# Mutations in a nanobody directed at a PIN domain protein

The target is a PIN domain-containing protein from Streptosporangiaceae.

Target sequence: MTLPPLILDTGILTELGRGDLNLMEMIARWDEQGQPMVISAVAIAAASRDYGSKDSADLLLGITTMDQITVAGLREAEHGVVLASALNQTGLDWGDAHVAALADTSVCPILTLDGSQWTQAARAFDEPLHIIEIADPPDH

Starting nanobody, numbered sequentially along the chain: QVQLQESGGGLVQPGGSLRLSCAASGSISGFLFMGWYRQPPGKQREWVATIFRNGIIAYADSVKGRFAISRDNAKNTVYLQMNDLKPEDTAVYYCNAKDNLDASWGQGTQVTVSS

Backbone model:
Amino acid sequence: MTLPPLILDTGILTELGRGDLNLMEMIARWDEQGQPMVISAVAIAAASRDYGSKDSADLLLGITTMDQITVAGLREAEHGVVLASALNQTGLDWGDAHVAALADTSVCPILTLDGSQWTQAARAFDEPLHIIEIADPPDH
Amino acid sequence: QVQLQESGGGLVQPGGSLRLSCAASGSISGFLFMGWYRQPPGKQREWVATIFRNGIIAYADSVKGRFAISRDNAKNTVYLQMNDLKPEDTAVYYCNAKDNLDASWGQGTQVTVSS
């Protein structure tokens, strides 16, 4: 059975590289269960700028090699134009603007730790983006 | 809750080797991942290496090519083989595991690299 892909936003990537054990468990379990996941290469760059440590980026890069994770880059010239449009429409930083562009193009939901940051941006497109917020357990 | 205990630390000269062990009080075959962290004197704890049950291994750039993480499910133990040790590797080393809502951490083992 093939599950629809989930696109991870920049906030999730930031916490994965910081070693959030609950998120690492969730991602690893989804990978074993065959849940497809998409990560924006631009969002990796955005999260990596926030770490202040090269080691956090290395952890994130290791996680992205999981079988069910696809890293989506800017491989064609059109991808750059679509990203620019998403930047203009949403006002988001580059990482989440690319996440928005991927979600709009693929009609796949965006996974986030903070749905409030998507409230306005998700409505910037002709078809509203589908946002799935996950909450951390009280005792991670 | 599974308990973890590190061992194998000690004093070693630069260029030397040590093998750290992290023994679990129960089966480790169900852990989705296990990892090593270290806390250098006067600094924050930093990540060193993680091994996932699916076979993926990630290393901090500062230890790539010198350290190797491995697991032995029959012995319920995770290892960190540390080669070509440098004074910068001086730290208390901790292991962890996660397979439920709570993470498990060991008490730490001291590694000192000095000439």
């Amino acid at each position: 059975m093939t599950l629809p892909p989930l696109i991870l936003d920049t906030g999730i990537l930031t916490e994965l590289g910081r070693g959030d054990l609950n998120l690492m468990e969730m991602i690893a379990r989804w990978d074993e269960q065959g849940q497809p996941m998409v990560i924006s290469a631009v969002a990796i760059a955005a999260a990596s700028r926030d770490y202040g440590s090269k080691d956090s980026a290395d952890l994130l890069l290791g996680i992205t090699t999981m079988d069910q994770i696809t890293v989506a880059g800017l491989r064609e010239a059109e991808h750059g134009v679509v990203l620019a449009s998403a930047l203009n429409q949403t006002g988001l930083d580059w990482g989440d603007a690319h996440v928005a562009a991927l979600a709009d193009t693929s009609v796949c939901p965006i996974l986030t730790l903070d749905g409030s940051q998507w409230t306005q941006a998700a409505r910037a497109f002709d078809e509203p983006l589908h946002i799935i917020e996950i909450a951390d357990p009280p005792d991670h | 809750q599974v308990q973890l205990q590190e061992s194998g630390g000690g004093l070693v000269q630069p260029g030397g080797s040590l093998r750290l062990s992290c023994a679990a009080s129960g089966s480790i075959s169900g852990f989705l991942f296990m990892g090593w962290y270290r806390q250098p004197p006067g600094k924050q704890r930093e990540w060193v290496a993680t091994i996932f049950r699916n076979g993926i291994i990630a290393y901090a750039d500062s230890v790539k090519g010198r350290f190797a993480i491995s697991r032995d499910n029959a012995k319920n133990t995770v290892y960190l083989q540390m080669n070509d040790l440098k004074p910068e590797d001086t730290a208390v080393y901790y292991c962890n595991a996660k397979d439920n809502l709570d993470a498990s951490w060991g008490q730490g083992t001291q590694v000192t690299v000095s000439s």

None of these binders has been made or assayed; all structures and binding effects are computed predictions.

## Round 1: Leu32Tyr

Binder Leu32, in CDR1, rests against target Ala28, Arg29 and Glu32. With Leu32Tyr, predicted affinity rises, and this design becomes the current lead. The tyrosine keeps the Ala28 contact and hydrogen-bonds to target Asp31 and Glu32, including the latter's backbone. A polar group probably suits this acidic patch. The pose also shifts: binder Glu46 gains a salt bridge to target Lys54, while binder Arg53 loses one to target Glu32.

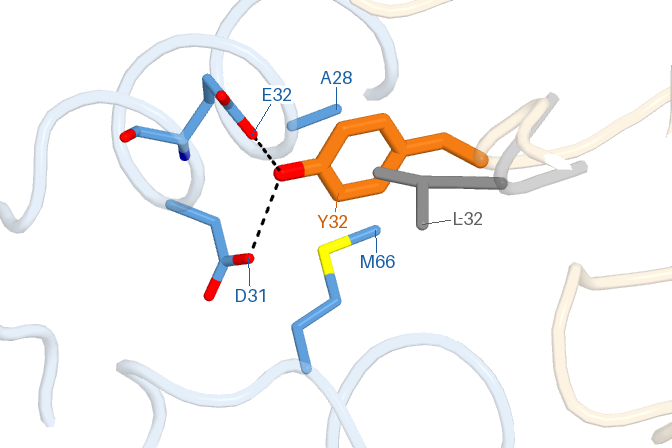
Leu32Tyr beside target Ala28, Asp31 and Glu32, with the old side chain gray, the new one orange and target residues blue. Here and below, any dashes link polar atoms that lie close in one sampled model; the discussion ignores those that don't recur across predictions.

## Round 2: Thr50Asp, Phe52Tyr and Lys98Arg

In CDR2, binder Thr50 touches target Leu59, and Phe52 lies against target Leu59, Gly62 and Ile63. Binder Lys98, in CDR3, meets target Glu25 and Ala28. Placed together in the current lead, Thr50Asp, Phe52Tyr and Lys98Arg shift predicted binding very unfavorably and are dropped. No reliable complex emerges. A carboxylate or hydroxyl may be costly against the hydrophobic surface, but no single mutation can be blamed.

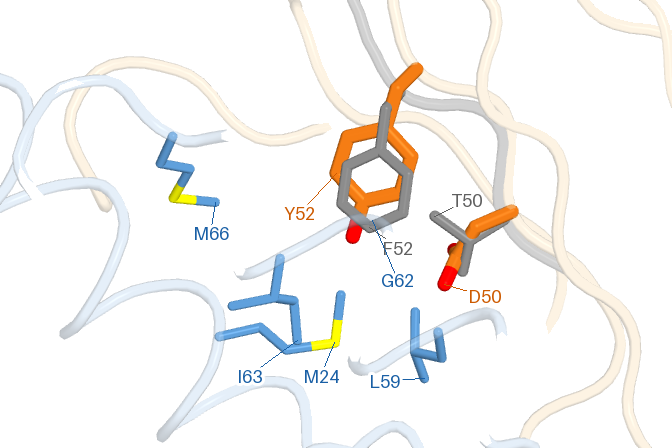
Phe52Tyr and Thr50Asp near target Leu59, Gly62, Ile63 and Met66.

## Round 3: Tyr59Arg

Binder Tyr59, in CDR2, makes a backbone hydrogen bond to target Ser56. The prediction is that Tyr59Arg weakens binding, so tyrosine stays. The arginine only grazes target Asp55, and binder Glu46 and Ala60 lose contact with target Lys54. The aromatic ring may help position this stretch of the binder.

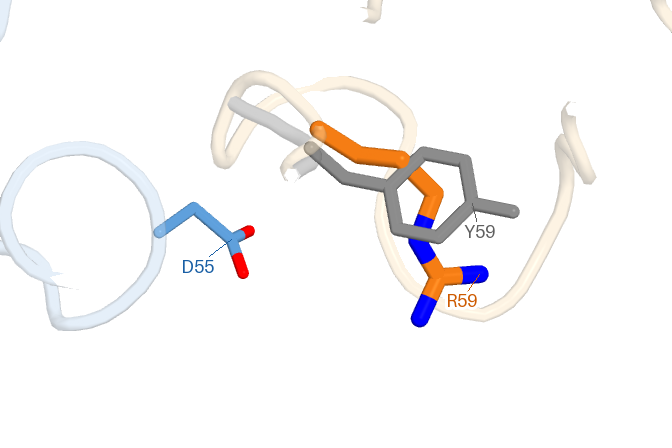
Tyr59Arg with target Asp55.

## Round 4: Tyr59His

Tyr59His replaces the same binder tyrosine, whose backbone bonds to target Ser56, with a smaller ring. This form is predicted to perform worse than the current lead and is set aside. Histidine also just brushes target Asp55, and the salt bridge from binder Glu46 to target Lys54 again disappears. Binder Asp61 comes close to the like-charged target Asp55. Both replacements suggest that tyrosine supports its neighbors' contacts.

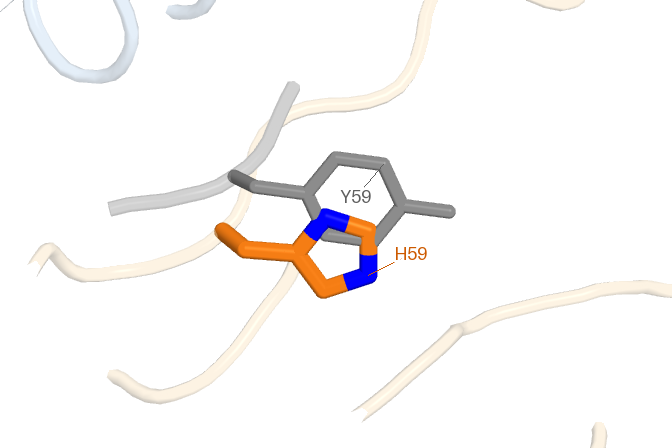
Close-up of Tyr59His in the binder.

## Round 5: Lys98Gln

Binder Lys98 lies against target Glu25 and Ala28. When Lys98Gln modifies the binder, predicted affinity falls steeply, and the current lead stands. The model finds no dependable binding orientation. In this background, the binder may need the positive charge to complement the acidic target helix.

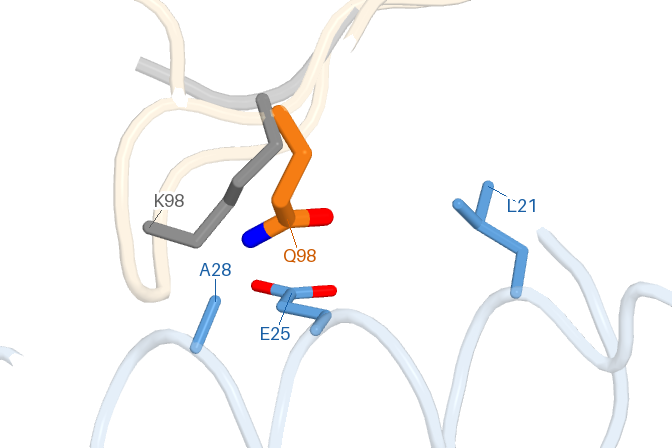
Lys98Gln near target Leu21, Glu25 and Ala28.

## Round 6: Ile56Tyr

Binder Ile56, in CDR2, contacts target Gly62 and Thr65. Placed in the current lead, Ile56Tyr leaves predicted binding about where it was and is not adopted. The tyrosine lies over target Leu61 and Gly62 and hydrogen-bonds to the backbone of target Asp58. These gains may be offset by the loss of its contact with target Thr65, and of that between binder Ala103 and target Glu25.

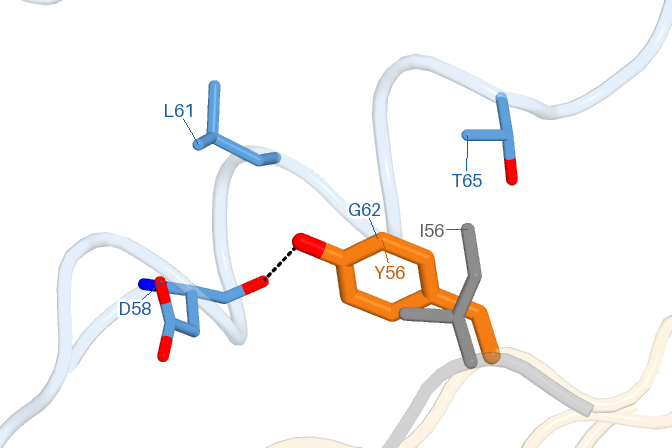
Ile56Tyr with target Asp58, Leu61, Gly62 and Thr65.

## Round 7: Tyr32His

Binder Tyr32 touches target Ala28 and hydrogen-bonds to target Asp31 and Glu32. Tyr32His is expected to weaken binding greatly and is discarded. The variant cannot be placed on the target with confidence. Histidine can donate hydrogen bonds, but it may be too short to reach the same partners.

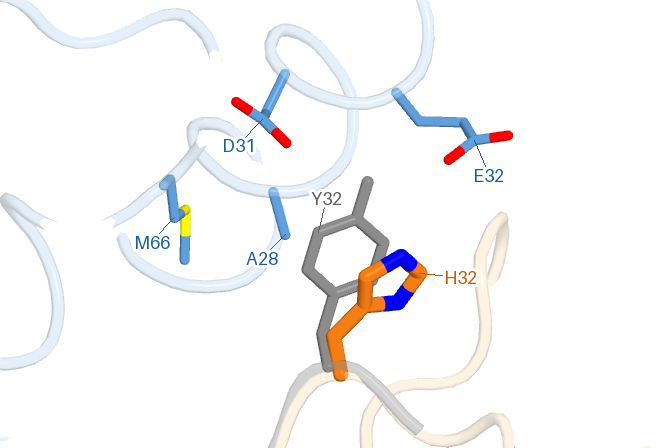
Tyr32His near target Ala28, Asp31 and Glu32.

## Round 8: Tyr32Phe

Tyr32Phe keeps the binder's ring beside target Ala28, Asp31 and Glu32 but removes its hydroxyl. This form performs far worse than the current lead in the prediction, so tyrosine remains. No well-defined complex is obtained. The tyrosine's advantage therefore seems to depend on hydrogen bonding to the acidic patch.

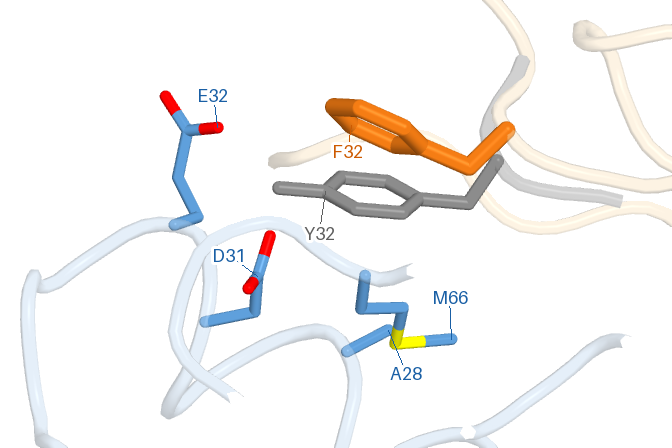
Tyr32Phe near target Ala28, Asp31 and Glu32.

## Round 9: Tyr32Lys, Lys98Gln and Asn100Gly

Binder Tyr32 hydrogen-bonds to target Asp31 and Glu32, Lys98 touches target Glu25 and Ala28, and Asn100, in CDR3, skims target Glu32. With Tyr32Lys, Lys98Gln and Asn100Gly, predicted affinity rises, and all three enter the current lead.

Binder Lys32 forms salt bridges with target Asp31 and Glu32, Gln98 retains target Ala28, and Gly100 lightly touches the same helix. Binder Phe33 trades target Leu21 for Ala28 and Met66, while framework Tyr37 picks up Leu21. Charge pairing is a plausible benefit, but the credit cannot be divided. Lys98Gln was highly unfavorable alone, so its effect apparently depends on the accompanying mutations.

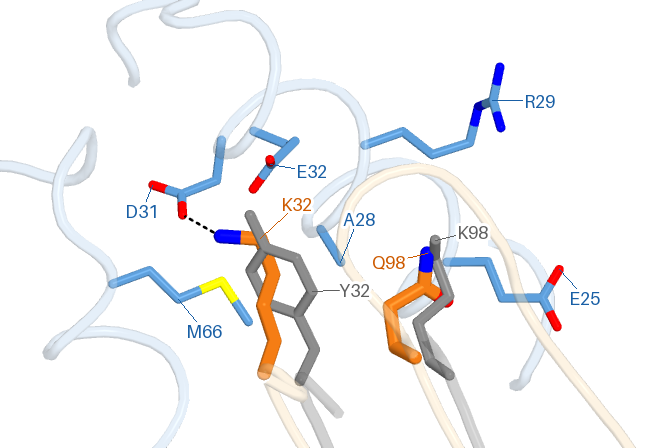
Tyr32Lys and Lys98Gln with target Glu25, Ala28, Asp31 and Glu32.

## Round 10: Lys32Arg

Binder Lys32 touches target Ala28 and pairs with target Asp31 and Glu32. In the current lead, Lys32Arg shifts predicted binding sharply for the worse and is not kept. The binder's placement becomes uncertain. Positive charge alone appears insufficient, perhaps because the broad guanidinium group fits poorly where lysine's compact amine sits.

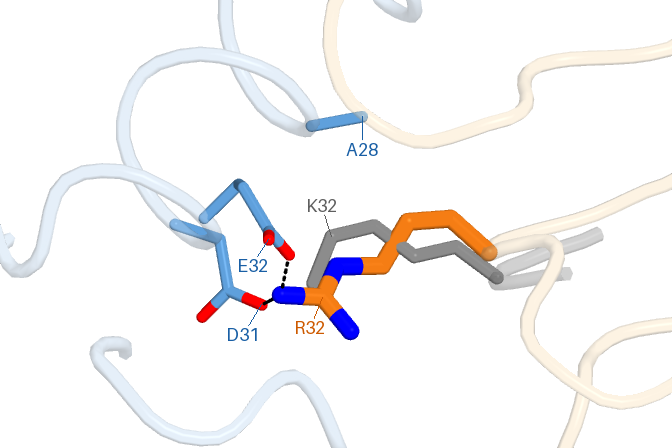
Lys32Arg with target Ala28, Asp31 and Glu32.

## Round 11: Asp102Thr

Binder Asp102, in CDR3, has no persistent contact with the target. Asp102Thr is predicted to weaken binding, so aspartate stays. Threonine makes no lasting contact either, although binder Leu101 loses target Gln33 and other contacts rearrange around target Asp55. Direct contacts do not explain the result; a change in loop shape is possible.

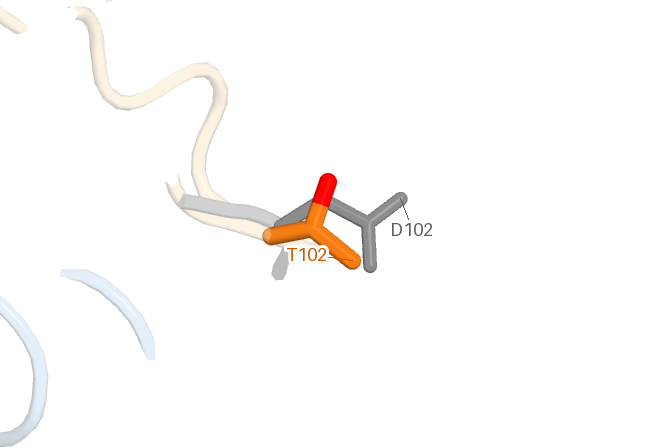
Close-up of Asp102Thr in the binder.

## Round 12: Phe52Leu

Binder Phe52 covers target Leu59, Gly62 and Ile63. The Phe52Leu form is computed to perform far worse than the current lead and is dropped. It yields no trustworthy arrangement on the target. Glycine leaves a hollow on a helix face, which a flat ring probably fills better than a smaller, branched side chain.

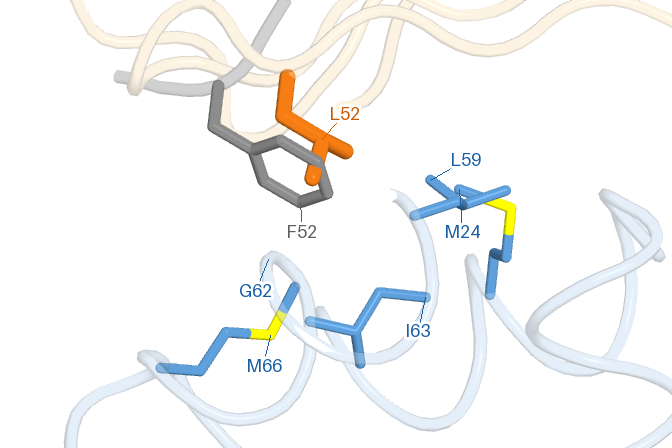
Phe52Leu with target Leu59, Gly62, Ile63 and Met66.

## Round 13: Thr50Val

Binder Thr50 sits against target Leu59. With Thr50Val, which swaps a hydroxyl for a methyl, modelled affinity falls, and threonine is retained. Valine still touches target Leu59, and binder Arg53 gains a salt bridge to target Asp67. However, binder Tyr37 loses its hydrogen bond to the backbone of target Gly19, and binder Phe33 leaves target Ala28. Threonine may help keep these neighboring side chains in register.

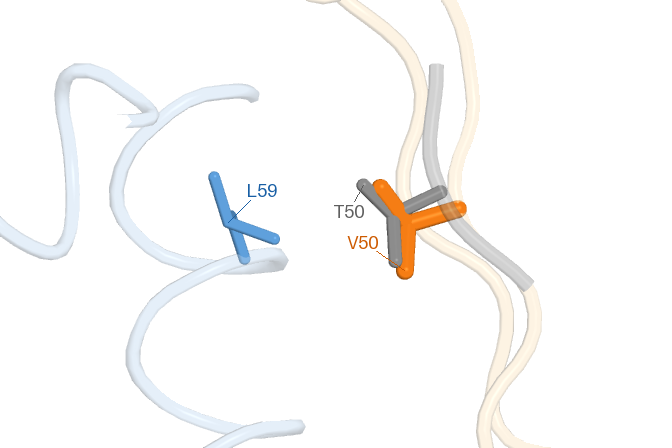
Thr50Val with target Leu59.

## Round 14: Phe33Val

Binder Phe33, in CDR1, nestles among target Met24, Ala28 and Met66. Introduced into the current lead, Phe33Val moves predicted binding strongly in the unfavorable direction and is discarded. No convincing bound structure results. Valine is probably too small to span this hydrophobic patch between the target's helices.

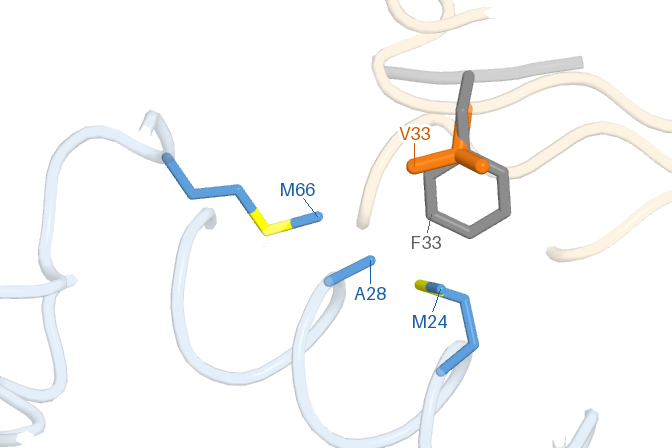
Phe33Val with target Met24, Ala28 and Met66.

## Round 15: Ile56Tyr

Binder Ile56 now touches only target Gly62. The prediction is that Ile56Tyr strengthens binding, and it joins the current lead. As in round 6, the tyrosine covers target Leu61 and Gly62 and hydrogen-bonds to the backbone of target Asp58. This time there is no target Thr65 contact to give up, which may explain the different outcome. The gain comes despite binder Leu101 slipping away from target Glu32 and Gln33.

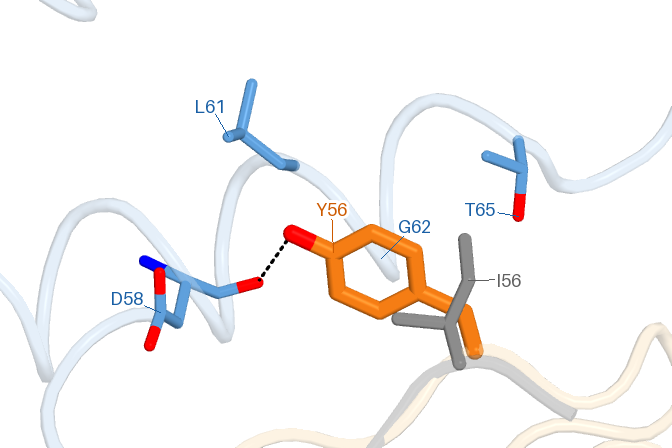
Ile56Tyr with target Asp58, Leu61, Gly62 and Thr65.

## Round 16: Lys32Asn

Binder Lys32 lies along target Ala28 and Met66 and forms salt bridges with target Asp31 and Glu32. The Lys32Asn form is predicted to perform much worse than the current lead, so lysine stays. Asparagine keeps target Ala28 and hydrogen-bonds to Glu32, but loses Asp31, Met66 and the salt bridges. A short, neutral side chain seems unable to engage the whole acidic patch.

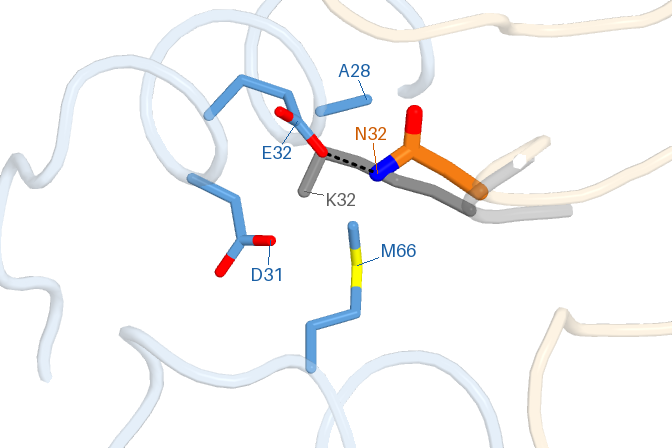
Lys32Asn with target Ala28, Asp31, Glu32 and Met66.

## Round 17: Phe33Leu

In the current lead, binder Phe33 contacts target Met24 and Ala28. With Phe33Leu, predicted affinity falls, and the mutation is not carried forward. Leucine holds target Met24 but no longer reaches Ala28. The penalty is milder than valine's in the earlier background, consistent with a preference for a large hydrophobic side chain.

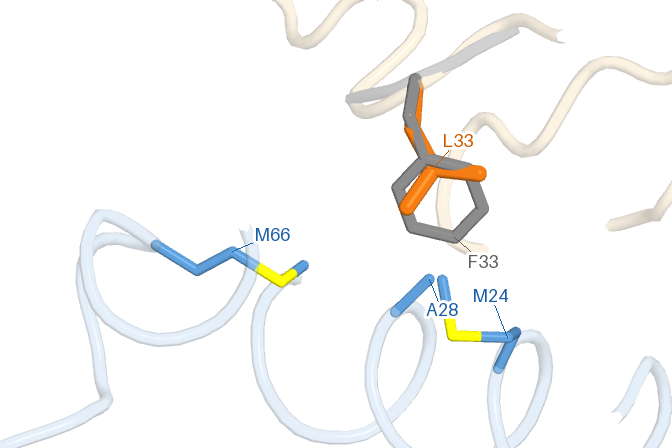
Phe33Leu with target Met24, Ala28 and Met66.

## Round 18: Leu101Lys

Binder Leu101, in CDR3, makes only glancing contact with target Glu32. Placed in the current lead, Leu101Lys shifts predicted binding favorably and is kept. The lysine forms a salt bridge with target Glu32 and a backbone hydrogen bond to target Arg29. It likely helps by replacing an underused hydrophobic group with a charge that complements the acidic patch.

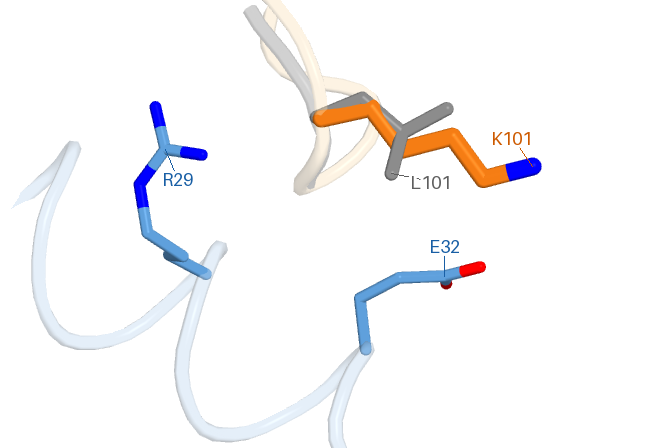
Leu101Lys with target Arg29 and Glu32.

## The final design

The best design overall carries Leu32Lys, Ile56Tyr, Lys98Gln, Asn100Gly and Leu101Lys. Its interface is modelled with confidence, and it is predicted to bind far better than the starting nanobody.

Final sequence: QVQLQESGGGLVQPGGSLRLSCAASGSISGFKFMGWYRQPPGKQREWVATIFRNGYIAYADSVKGRFAISRDNAKNTVYLQMNDLKPEDTAVYYCNAQDGKDASWGQGTQVTVSS

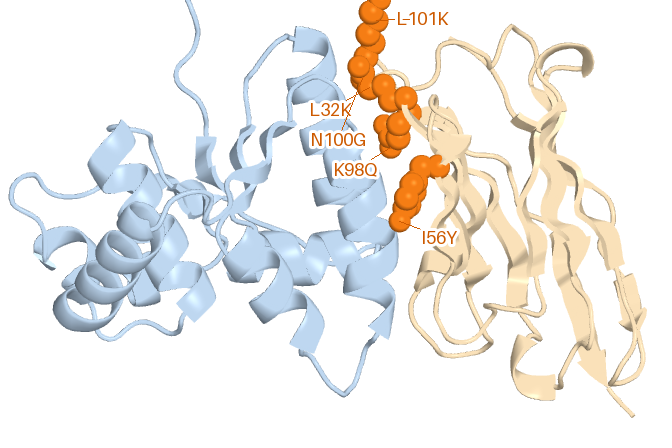
The final complex, with the target pale blue, the binder pale orange and side chains that differ from the start as orange spheres.

## What the target wants from a binder

The predictions favor an aromatic center with charged edges. Binder Phe33 covers target Met24, Ala28 and Met66, while binder Phe52 covers target Leu59, Gly62, Ile63 and Met66. Smaller aliphatic residues are disfavored at both positions. Binder Tyr56 extends this surface over target Leu61 and Gly62, although its benefit depends on the background and its hydrogen bond is not evident in the final model.

At target Asp31 and Glu32, the predictions favor long side chains that donate hydrogen bonds, ideally lysines at binder positions 32 and 101. Position 32 is selective: tyrosine also serves, but histidine, phenylalanine, arginine and asparagine fare badly.

Around this core, binder Tyr37 and Trp47 contact target Gly19, binder Arg53 pairs with target Asp67, and binder Lys64 pairs with target Asp58; these residues are never varied. The predictions favor keeping binder Thr50, Tyr59 and Asp102, whose contributions may be largely indirect. They also argue against introducing Lys98Gln alone, since it is tolerated here only alongside Lys32 and Gly100.